# Design review: a nanobody against a STAS/SEC14 domain-containing protein

The target was a STAS/SEC14 domain-containing protein from Bacteroidota.

Target sequence: MKTVFEEDYLICHFDEESKVLHHIWKDKAKGDNFRKGLLKVYDTYIALKKDHPGLHWLADTRKLSVLPLADQQWLDDTWNELLFVQAGVKTHAVIIGDDAFAKYAMEKFKNTMNKRYASQQIKLETFVDEREAYDWFKKLNREG

Starting nanobody, numbered sequentially along the chain: EVQLVESGGGLVQAGGSLRLSCVASGIDFDDIFLAWYRQPPGNERDWVATILLVSPQYADSVKGRFTVSRDNAKNTLYLQMNSLEPEDTATYYCWDLLNPIWGQGTLVTVSS

In silico complex, binder last:
Amino acid sequence: MKTVFEEDYLICHFDEESKVLHHIWKDKAKGDNFRKGLLKVYDTYIALKKDHPGLHWLADTRKLSVLPLADQQWLDDTWNELLFVQAGVKTHAVIIGDDAFAKYAMEKFKNTMNKRYASQQIKLETFVDEREAYDWFKKLNREG
Amino acid sequence: EVQLVESGGGLVQAGGSLRLSCVASGIDFDDIFLAWYRQPPGNERDWVATILLVSPQYADSVKGRFTVSRDNAKNTLYLQMNSLEPEDTATYYCWDLLNPIWGQGTLVTVSS
Repeated sequence: MKTVFEEDYLICHFDEESKVLHHIWKDKAKGDNFRKGLLKVYDTYIALKKDHPGLHWLADTRKLSVLPLADQQWLDDTWNELLFVQAGVKTHAVIIGDDAFAKYAMEKFKNTMNKRYASQQIKLETFVDEREAYDWFKKLNREG
Repeated sequence: EVQLVESGGGLVQAGGSLRLSCVASGIDFDDIFLAWYRQPPGNERDWVATILLVSPQYADSVKGRFTVSRDNAKNTLYLQMNSLEPEDTATYYCWDLLNPIWGQGTLVTVSS
């Protein structure tokens, strides 16, 4: 596992063995830092994908605060298209907090994204710990 | 406040070349996240190209013909368009991915 970049609001690792681009939000991720952080991970993904087909996307959101409505709208209107259509991310995991509300909200989001982007054949899953996410990616690597 | 001004459009014959410019103000040099879109007459806007910090990306219809570049000292994004086809006729827009706003655009007309 290699650190590709680090900010005071976000750290991004590349695990070449598992083929995972893994970003971890810190508690300072707000406003412009949130969108900038995602766009930096996107830039890194595009650069790495050339040499690493099947590269997986892993987001650790456990320290990410509740996003303002404007950022939620930006995710819907701008980001999801960049990610799933333009970058062509096929396999995406999110690590969430271990509480009932976070699980319910993320399950609803997961179902909405899988339906909206069905033609892109994406696999989006949620986990409460990092080990489970990496086990899932290792399974995907054996099948493909 | 972010402001984007496109220029460099004009009339060009098929097979020709043109370079568009997008001058951005109110953007930090370290935070340039810009894209080119185009709107053909009577149609919706289509994505053309994205330039982030390192990795440009292109729509399939322009790959190999169009190249994005930037000059951070001038806060300017460029679109070099080669081997132009009549289908490339459109108003070309620069667009800020962080805070989406549209400029007036610059018209490119490619004659057969």

All structures and binding effects described here were computed rather than measured.

## Design 1: L53P

In silico, L53P raised affinity for the target, and this design became the running best. Leu53, in the binder's CDR2 loop, had rested against target Lys40, whereas Pro53 lay against target Asp43. Binder Phe33 picked up the contact with Lys40. Proline is compact and restricts the backbone, so it may have held the loop in a shape that suited the target helix.

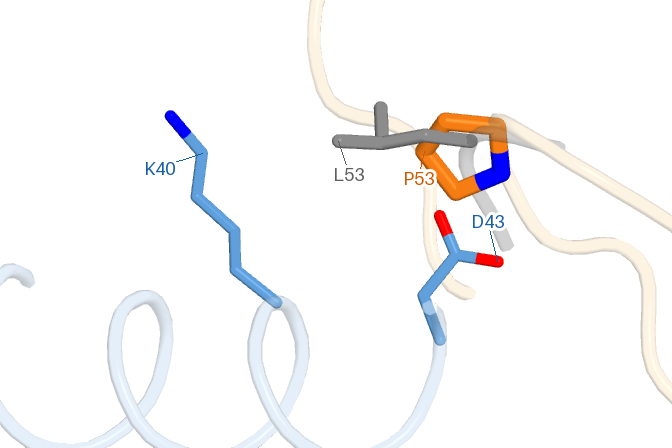
L53P, with the old side chain in gray, the new one in orange, and target Lys40 and Asp43 in blue. Only one of the repeated predictions is pictured each time, with dashes for its possible hydrogen bonds; the description keeps to bonds found in a majority of the models.

## Design 2: D31T

The binder with D31T was a weaker predicted hit than the running best, and the swap was dropped. Asp31 in CDR1 had touched target Lys36 and formed a salt bridge with it, while Thr31 made no lasting contact with the target. A neutral hydroxyl cannot replace a carboxylate in an ion pair, which probably accounted for the decline.

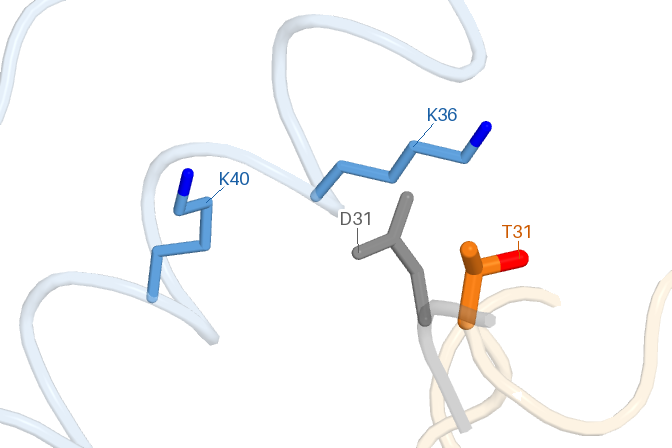
D31T beside target Lys36 and Lys40.

## Design 3: Q57L + P100Q

Predicted affinity with Q57L + P100Q improved over the running best, and both swaps were carried forward. Gln57 in CDR2 had contacted target Ile46 and hydrogen-bonded to target Tyr42 and the backbone of Gln86. Leu57 gave up those bonds and sat against Ile46 and Gln86. In CDR3, Pro100 had touched target Trp74 and Thr78; Gln100 stayed on Trp74 and hydrogen-bonded to Thr78.

Elsewhere, binder Ser55 gained a backbone hydrogen bond to target Asp43, and binder Trp95 met target Thr78. Binder Asp31, Phe33 and Leu52 lost their packing against target Lys36, Lys40 and Ile46, respectively. A nonpolar partner for Ile46 or a polar partner for Thr78 could each have helped, but neither swap was tested alone.

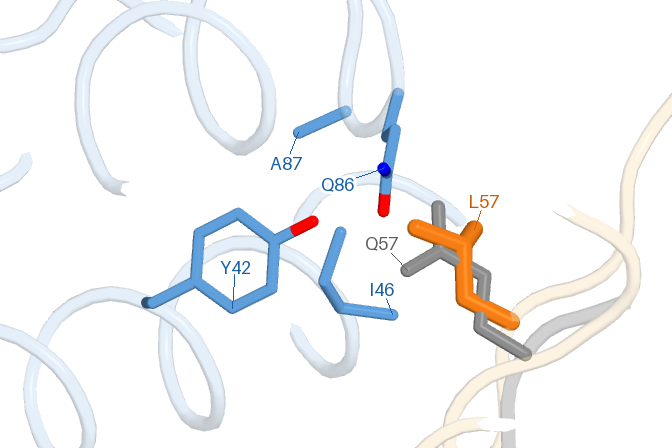
Q57L among target Tyr42, Ile46, Gln86 and Ala87.

## Design 4: S55A

The S55A variant was modelled as a worse binder than the running best and was set aside. Ala55 in CDR2 still touched target Ile46, but the backbone hydrogen bond to target Asp43 disappeared, as did the contact between binder Trp95 and target Thr78. Alanine has the same backbone groups as serine, so any effect of removing the hydroxyl on that bond was presumably indirect, through the position of the loop.

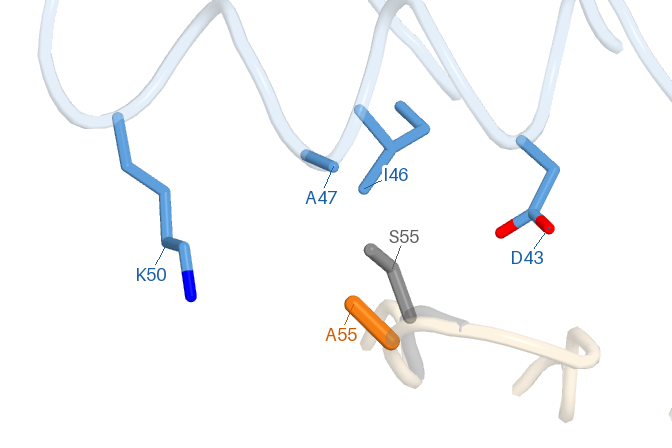
S55A with target Asp43, Ile46, Ala47 and Lys50.

## Design 5: S55P

Under S55P, the interface was predicted to become much weaker, so the running best kept Ser55. Pro55 lost both the backbone hydrogen bond to target Asp43 and the contact with target Ile46. Proline lacks an amide hydrogen to donate, and its ring may also have distorted this part of CDR2. Binder Val54 now reached Ile46 and binder Thr50 hydrogen-bonded to target Gln86, but these gains did not compensate.

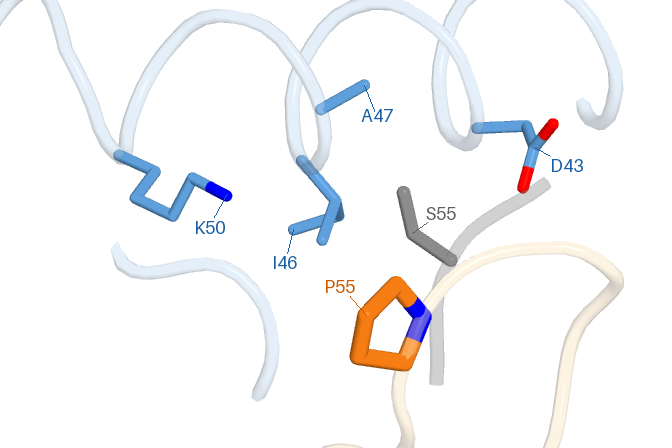
S55P near target Asp43, Ile46, Ala47 and Lys50.

## Design 6: V54I

In the calculations, V54I increased affinity for the target, making this the new running best. Like valine, Ile54 in CDR2 lay against target Asp43 and hydrogen-bonded to it through the backbone. The unchanged contacts did not explain the gain, although the extra carbon may have given a closer fit while preserving valine's branched shape.

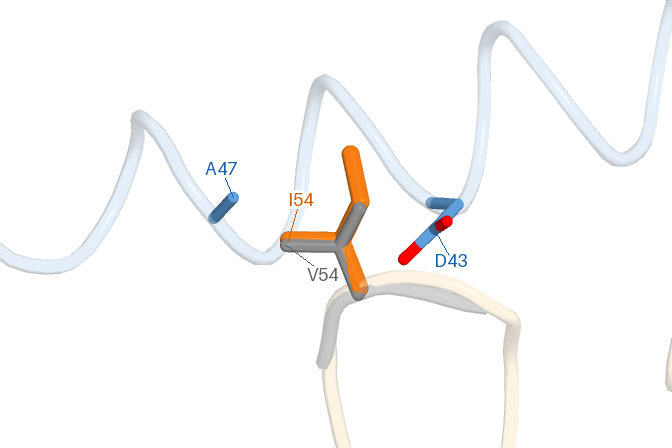
V54I next to target Asp43 and Ala47.

## Design 7: L34I + S55A

The binder with L34I + S55A was predicted to be comparable to the running best, and neither swap was kept. Position 34 in CDR1 had no stable target contact with either side chain. Ala55 touched target Ile46 and Ala47 and, this time, retained the backbone hydrogen bond to target Asp43. Binder Asp31 also gained a salt bridge with target Lys40.

The retained bond and the new ion pair may explain why alanine fared better here than in design 4. Both Ile34 and Ile54 were new since then, so the difference could not be assigned to either.

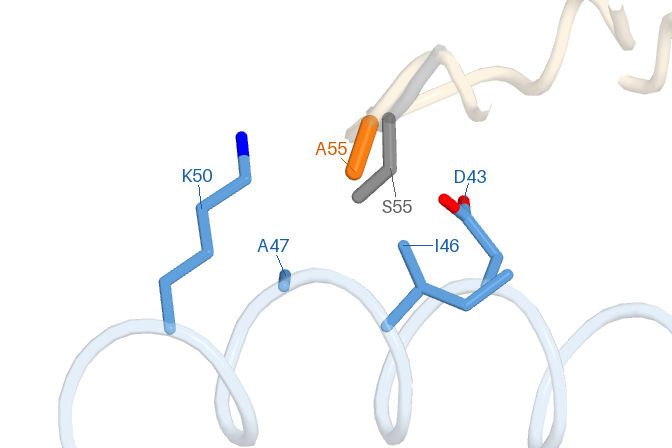
S55A alongside target Asp43, Ile46, Ala47 and Lys50.

## Design 8: L57F

Computed affinity with L57F showed no real departure from the running best, and Leu57 stayed. The phenyl ring preserved leucine's contacts with target Ile46 and Gln86 and extended to target Ala87. This part of the site appeared to have room for a larger hydrophobic group without rewarding it.

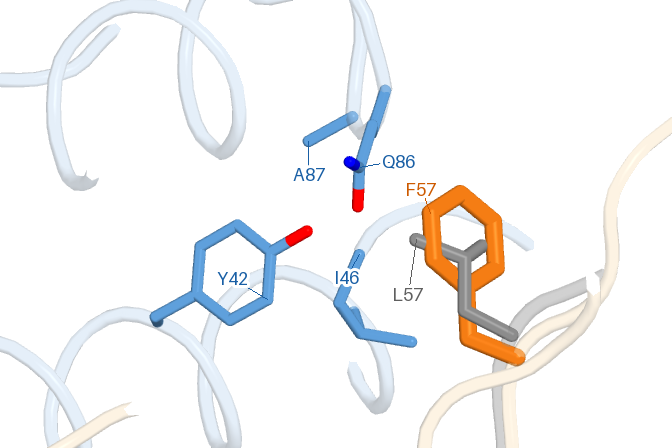
L57F among target Tyr42, Ile46, Gln86 and Ala87.

## Design 9: P56T

The P56T variant was expected to bind about as well as the running best and was not adopted. Pro56 in CDR2 had only grazed target Ile46, and Thr56 made no persistent target contact. A hydrogen bond appeared between binder Thr50 and target Gln86, with no net benefit. Neither the ring nor its marginal contact seemed essential here.

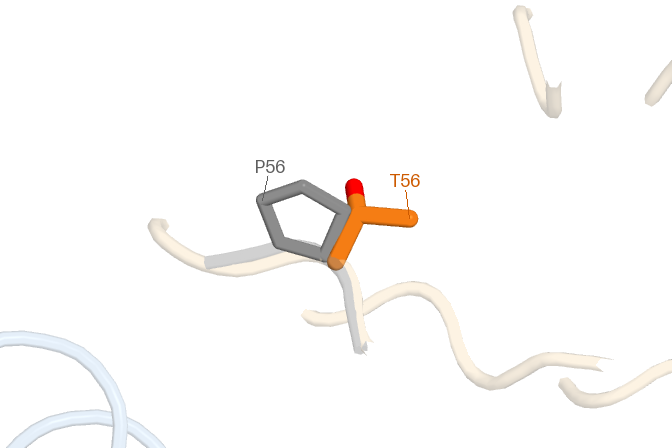
P56T, with no target residue close enough to be drawn.

## Design 10: L52I + L98I

Under L52I + L98I, the modelled interface became far weaker than that of the running best, and both leucines were retained. Ile52 in CDR2 still met target Tyr42 and Asp43. Ile98 in CDR3 still lay against target Arg35, Lys36 and Leu39 and kept its backbone hydrogen bond to Arg35. Binder Thr50 gained a hydrogen bond to target Gln86.

These contacts did not account for the loss. Isoleucine branches closer to the backbone than leucine and may have fitted the same neighbours less comfortably, but the fault could have lain with either swap or both.

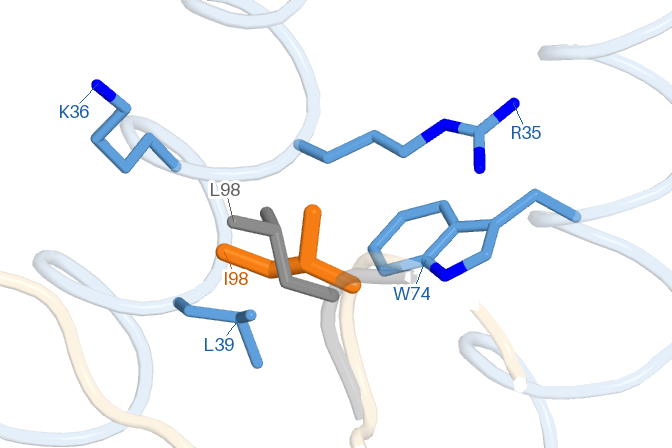
L98I with target Arg35, Lys36, Leu39 and Trp74.

## Design 11: I54R

In silico, I54R left affinity about the same, and the running best kept Ile54. Arg54 maintained the packing and backbone hydrogen bond with target Asp43 and added a salt bridge to it. It also touched target Thr44 and Ala47, hydrogen-bonding to the former, while binder Leu52 reached target Ile46.

However, binder Ser55 lost its backbone bond to Asp43. That loss, together with the cost of ordering a long charged side chain and stripping away its water, may have cancelled the gains.

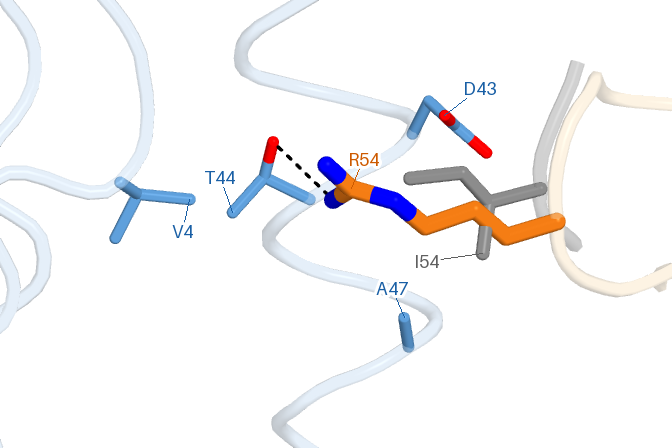
I54R near target Val4, Asp43, Thr44 and Ala47.

## Design 12: F33W

The binder with F33W was a much weaker predicted hit than the running best and was discarded. Phe33 in CDR1 had rested on target Lys36 and Leu39, whereas Trp33 lay on Leu39 and Lys40. Binder Ser55 lost its backbone bond to target Asp43, and binder Leu97 came away from Leu39.

Binder Thr50, Leu52 and Ile54 gained contacts with target Gln86, Ile46 and Ala47, respectively. Such widespread changes suggested that the bulky indole could be accommodated only by shifting the neighbouring loops.

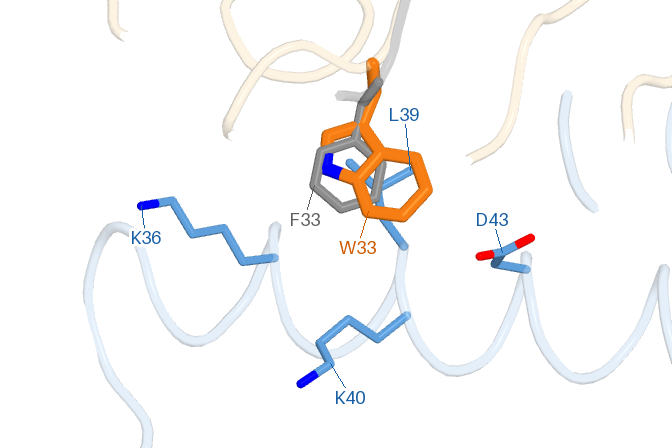
F33W beside target Lys36, Leu39, Lys40 and Asp43.

## Design 13: F29M

Predicted affinity with F29M was roughly level with the running best, and the swap was left out. Neither Phe29 nor Met29 in CDR1 engaged the target consistently. Exchanging one hydrophobic residue for another outside the contact surface probably left the binding face intact.

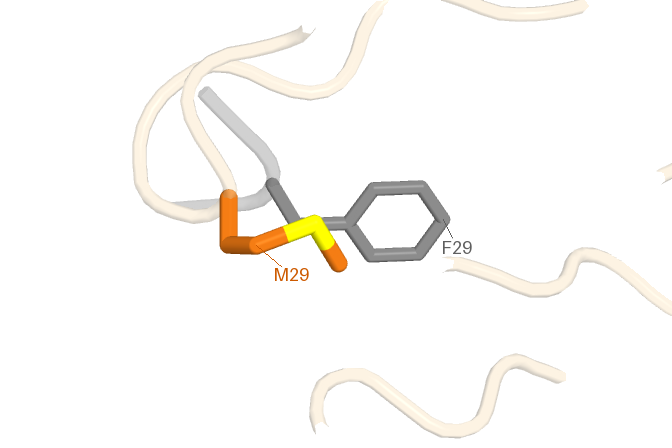
F29M, with no target residue near enough to show.

## Design 14: P53M

The P53M variant was computed to be a far worse binder than the running best, so Pro53 remained. Proline had only brushed target Asp43, and Met53 formed a backbone hydrogen bond to it. Binder Ser55, however, lost its own bond to Asp43, and binder Leu97 lost contact with target Leu39, while binder Thr50 bonded to target Gln86. Proline's value therefore seemed to lie in shaping CDR2 more than in touching the target.

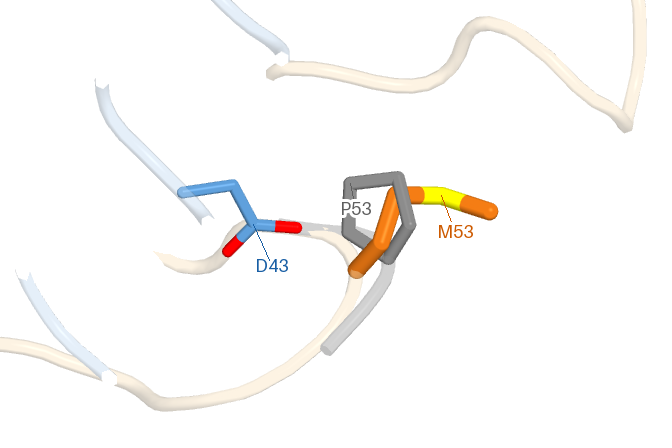
P53M next to target Asp43.

## Design 15: S55Y

Under S55Y, the interface was predicted to weaken sharply, and the running best stood. Tyr55 kept the backbone hydrogen bond to target Asp43 and the contact with target Ile46, and it added packing and a hydrogen bond with target Lys50. The contacts alone offered no explanation for the decline. A large ring may have introduced strain at a position better suited to a small residue.

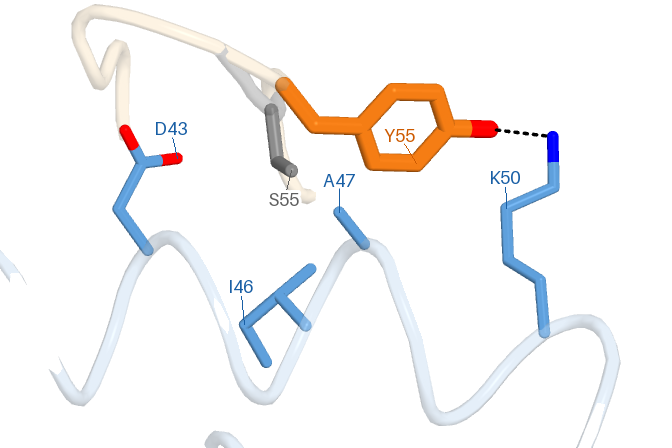
S55Y with target Asp43, Ile46, Ala47 and Lys50.

## Design 16: P53Y

In the calculations, P53Y greatly lowered affinity relative to the running best, and it was not kept. Tyr53 pressed against target Asp43 and bonded to it through the backbone. As with methionine, binder Ser55 lost its bond to Asp43 and binder Leu97 left target Leu39. New hydrogen bonds from binder Thr50 to target Gln86 and from binder Ser55 to target Lys50 did not compensate. Similar disruption from two different side chains supported a structural role for the compact proline.

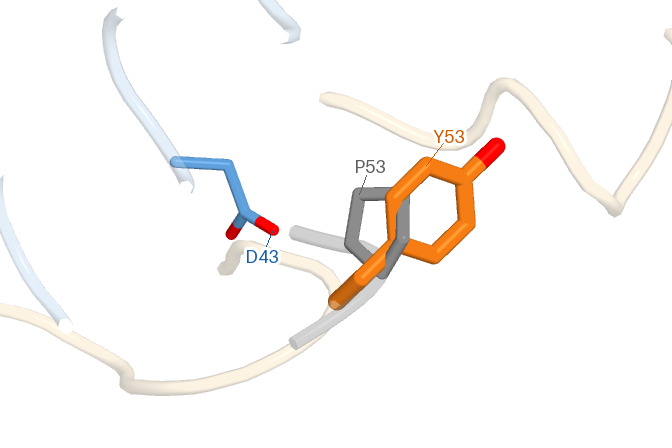
P53Y beside target Asp43.

## Design 17: F33Y

The binder with F33Y was predicted to be on a par with the running best, which kept Phe33. Tyr33 stayed on target Leu39 but no longer touched target Lys36, and binder Leu97 lost its contact with Leu39. The position apparently tolerated an added hydroxyl much better than tryptophan's second ring. The result also suggested that losing the Leu97 contact was not enough to explain the large declines seen earlier.

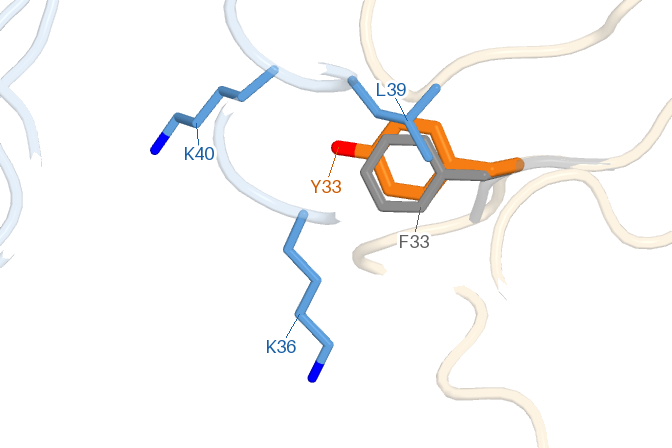
F33Y near target Lys36, Leu39 and Lys40.

## The final design

The best design overall was design 6, which carried L53P + V54I + Q57L + P100Q. It was predicted to bind far better than the starting nanobody, and its interface was modelled with confidence.

Final sequence: EVQLVESGGGLVQAGGSLRLSCVASGIDFDDIFLAWYRQPPGNERDWVATILPISPLYADSVKGRFTVSRDNAKNTLYLQMNSLEPEDTATYYCWDLLNQIWGQGTLVTVSS

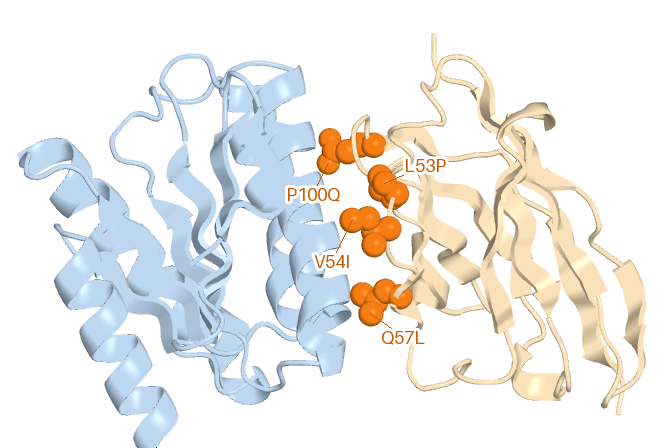
The whole final complex, with the target in pale blue, the binder in pale orange and the side chains changed from the start as orange spheres.

## What this target wants from a binder

The predictions favored a CDR2 loop fitted closely to the target helix bearing Tyr42, Asp43 and Ile46. Binder Leu52 covered Tyr42 and Asp43, and the backbones of binder residues 54 and 55 hydrogen-bonded to Asp43. The preferred residues were a rigid proline at 53, isoleucine over valine at 54, where arginine did about as well, and a small serine at 55. At 57, either leucine or phenylalanine suited target Ile46 and Gln86. The binder's framework residues Tyr37 and Trp47, which were never varied, also hydrogen-bonded to Gln86.

In CDR1, the predictions favored an acidic residue at 31 to pair with target Lys36, and a single aromatic ring at 33 over target Leu39. In CDR3, Leu97 covered target Leu39 and Leu82, and Leu98 covered target Arg35, Lys36 and Leu39. Their backbones hydrogen-bonded to target Trp74 and Arg35, respectively. Binder Gln100 supplied a polar partner for target Thr78, although its benefit was seen only together with Leu57.

The predictions argued against removing the charge at binder position 31, placing tryptophan at 33, putting large side chains at 53, using proline or tyrosine at 55, or changing Leu52 and Leu98 together to isoleucine. Alanine at 55 was at best neutral. Extra contacts were a poor guide: the hydrogen bond between binder Thr50 and target Gln86 appeared repeatedly without accompanying an improvement. Preserving the shape and seating of the loops seemed to matter more for predicted affinity.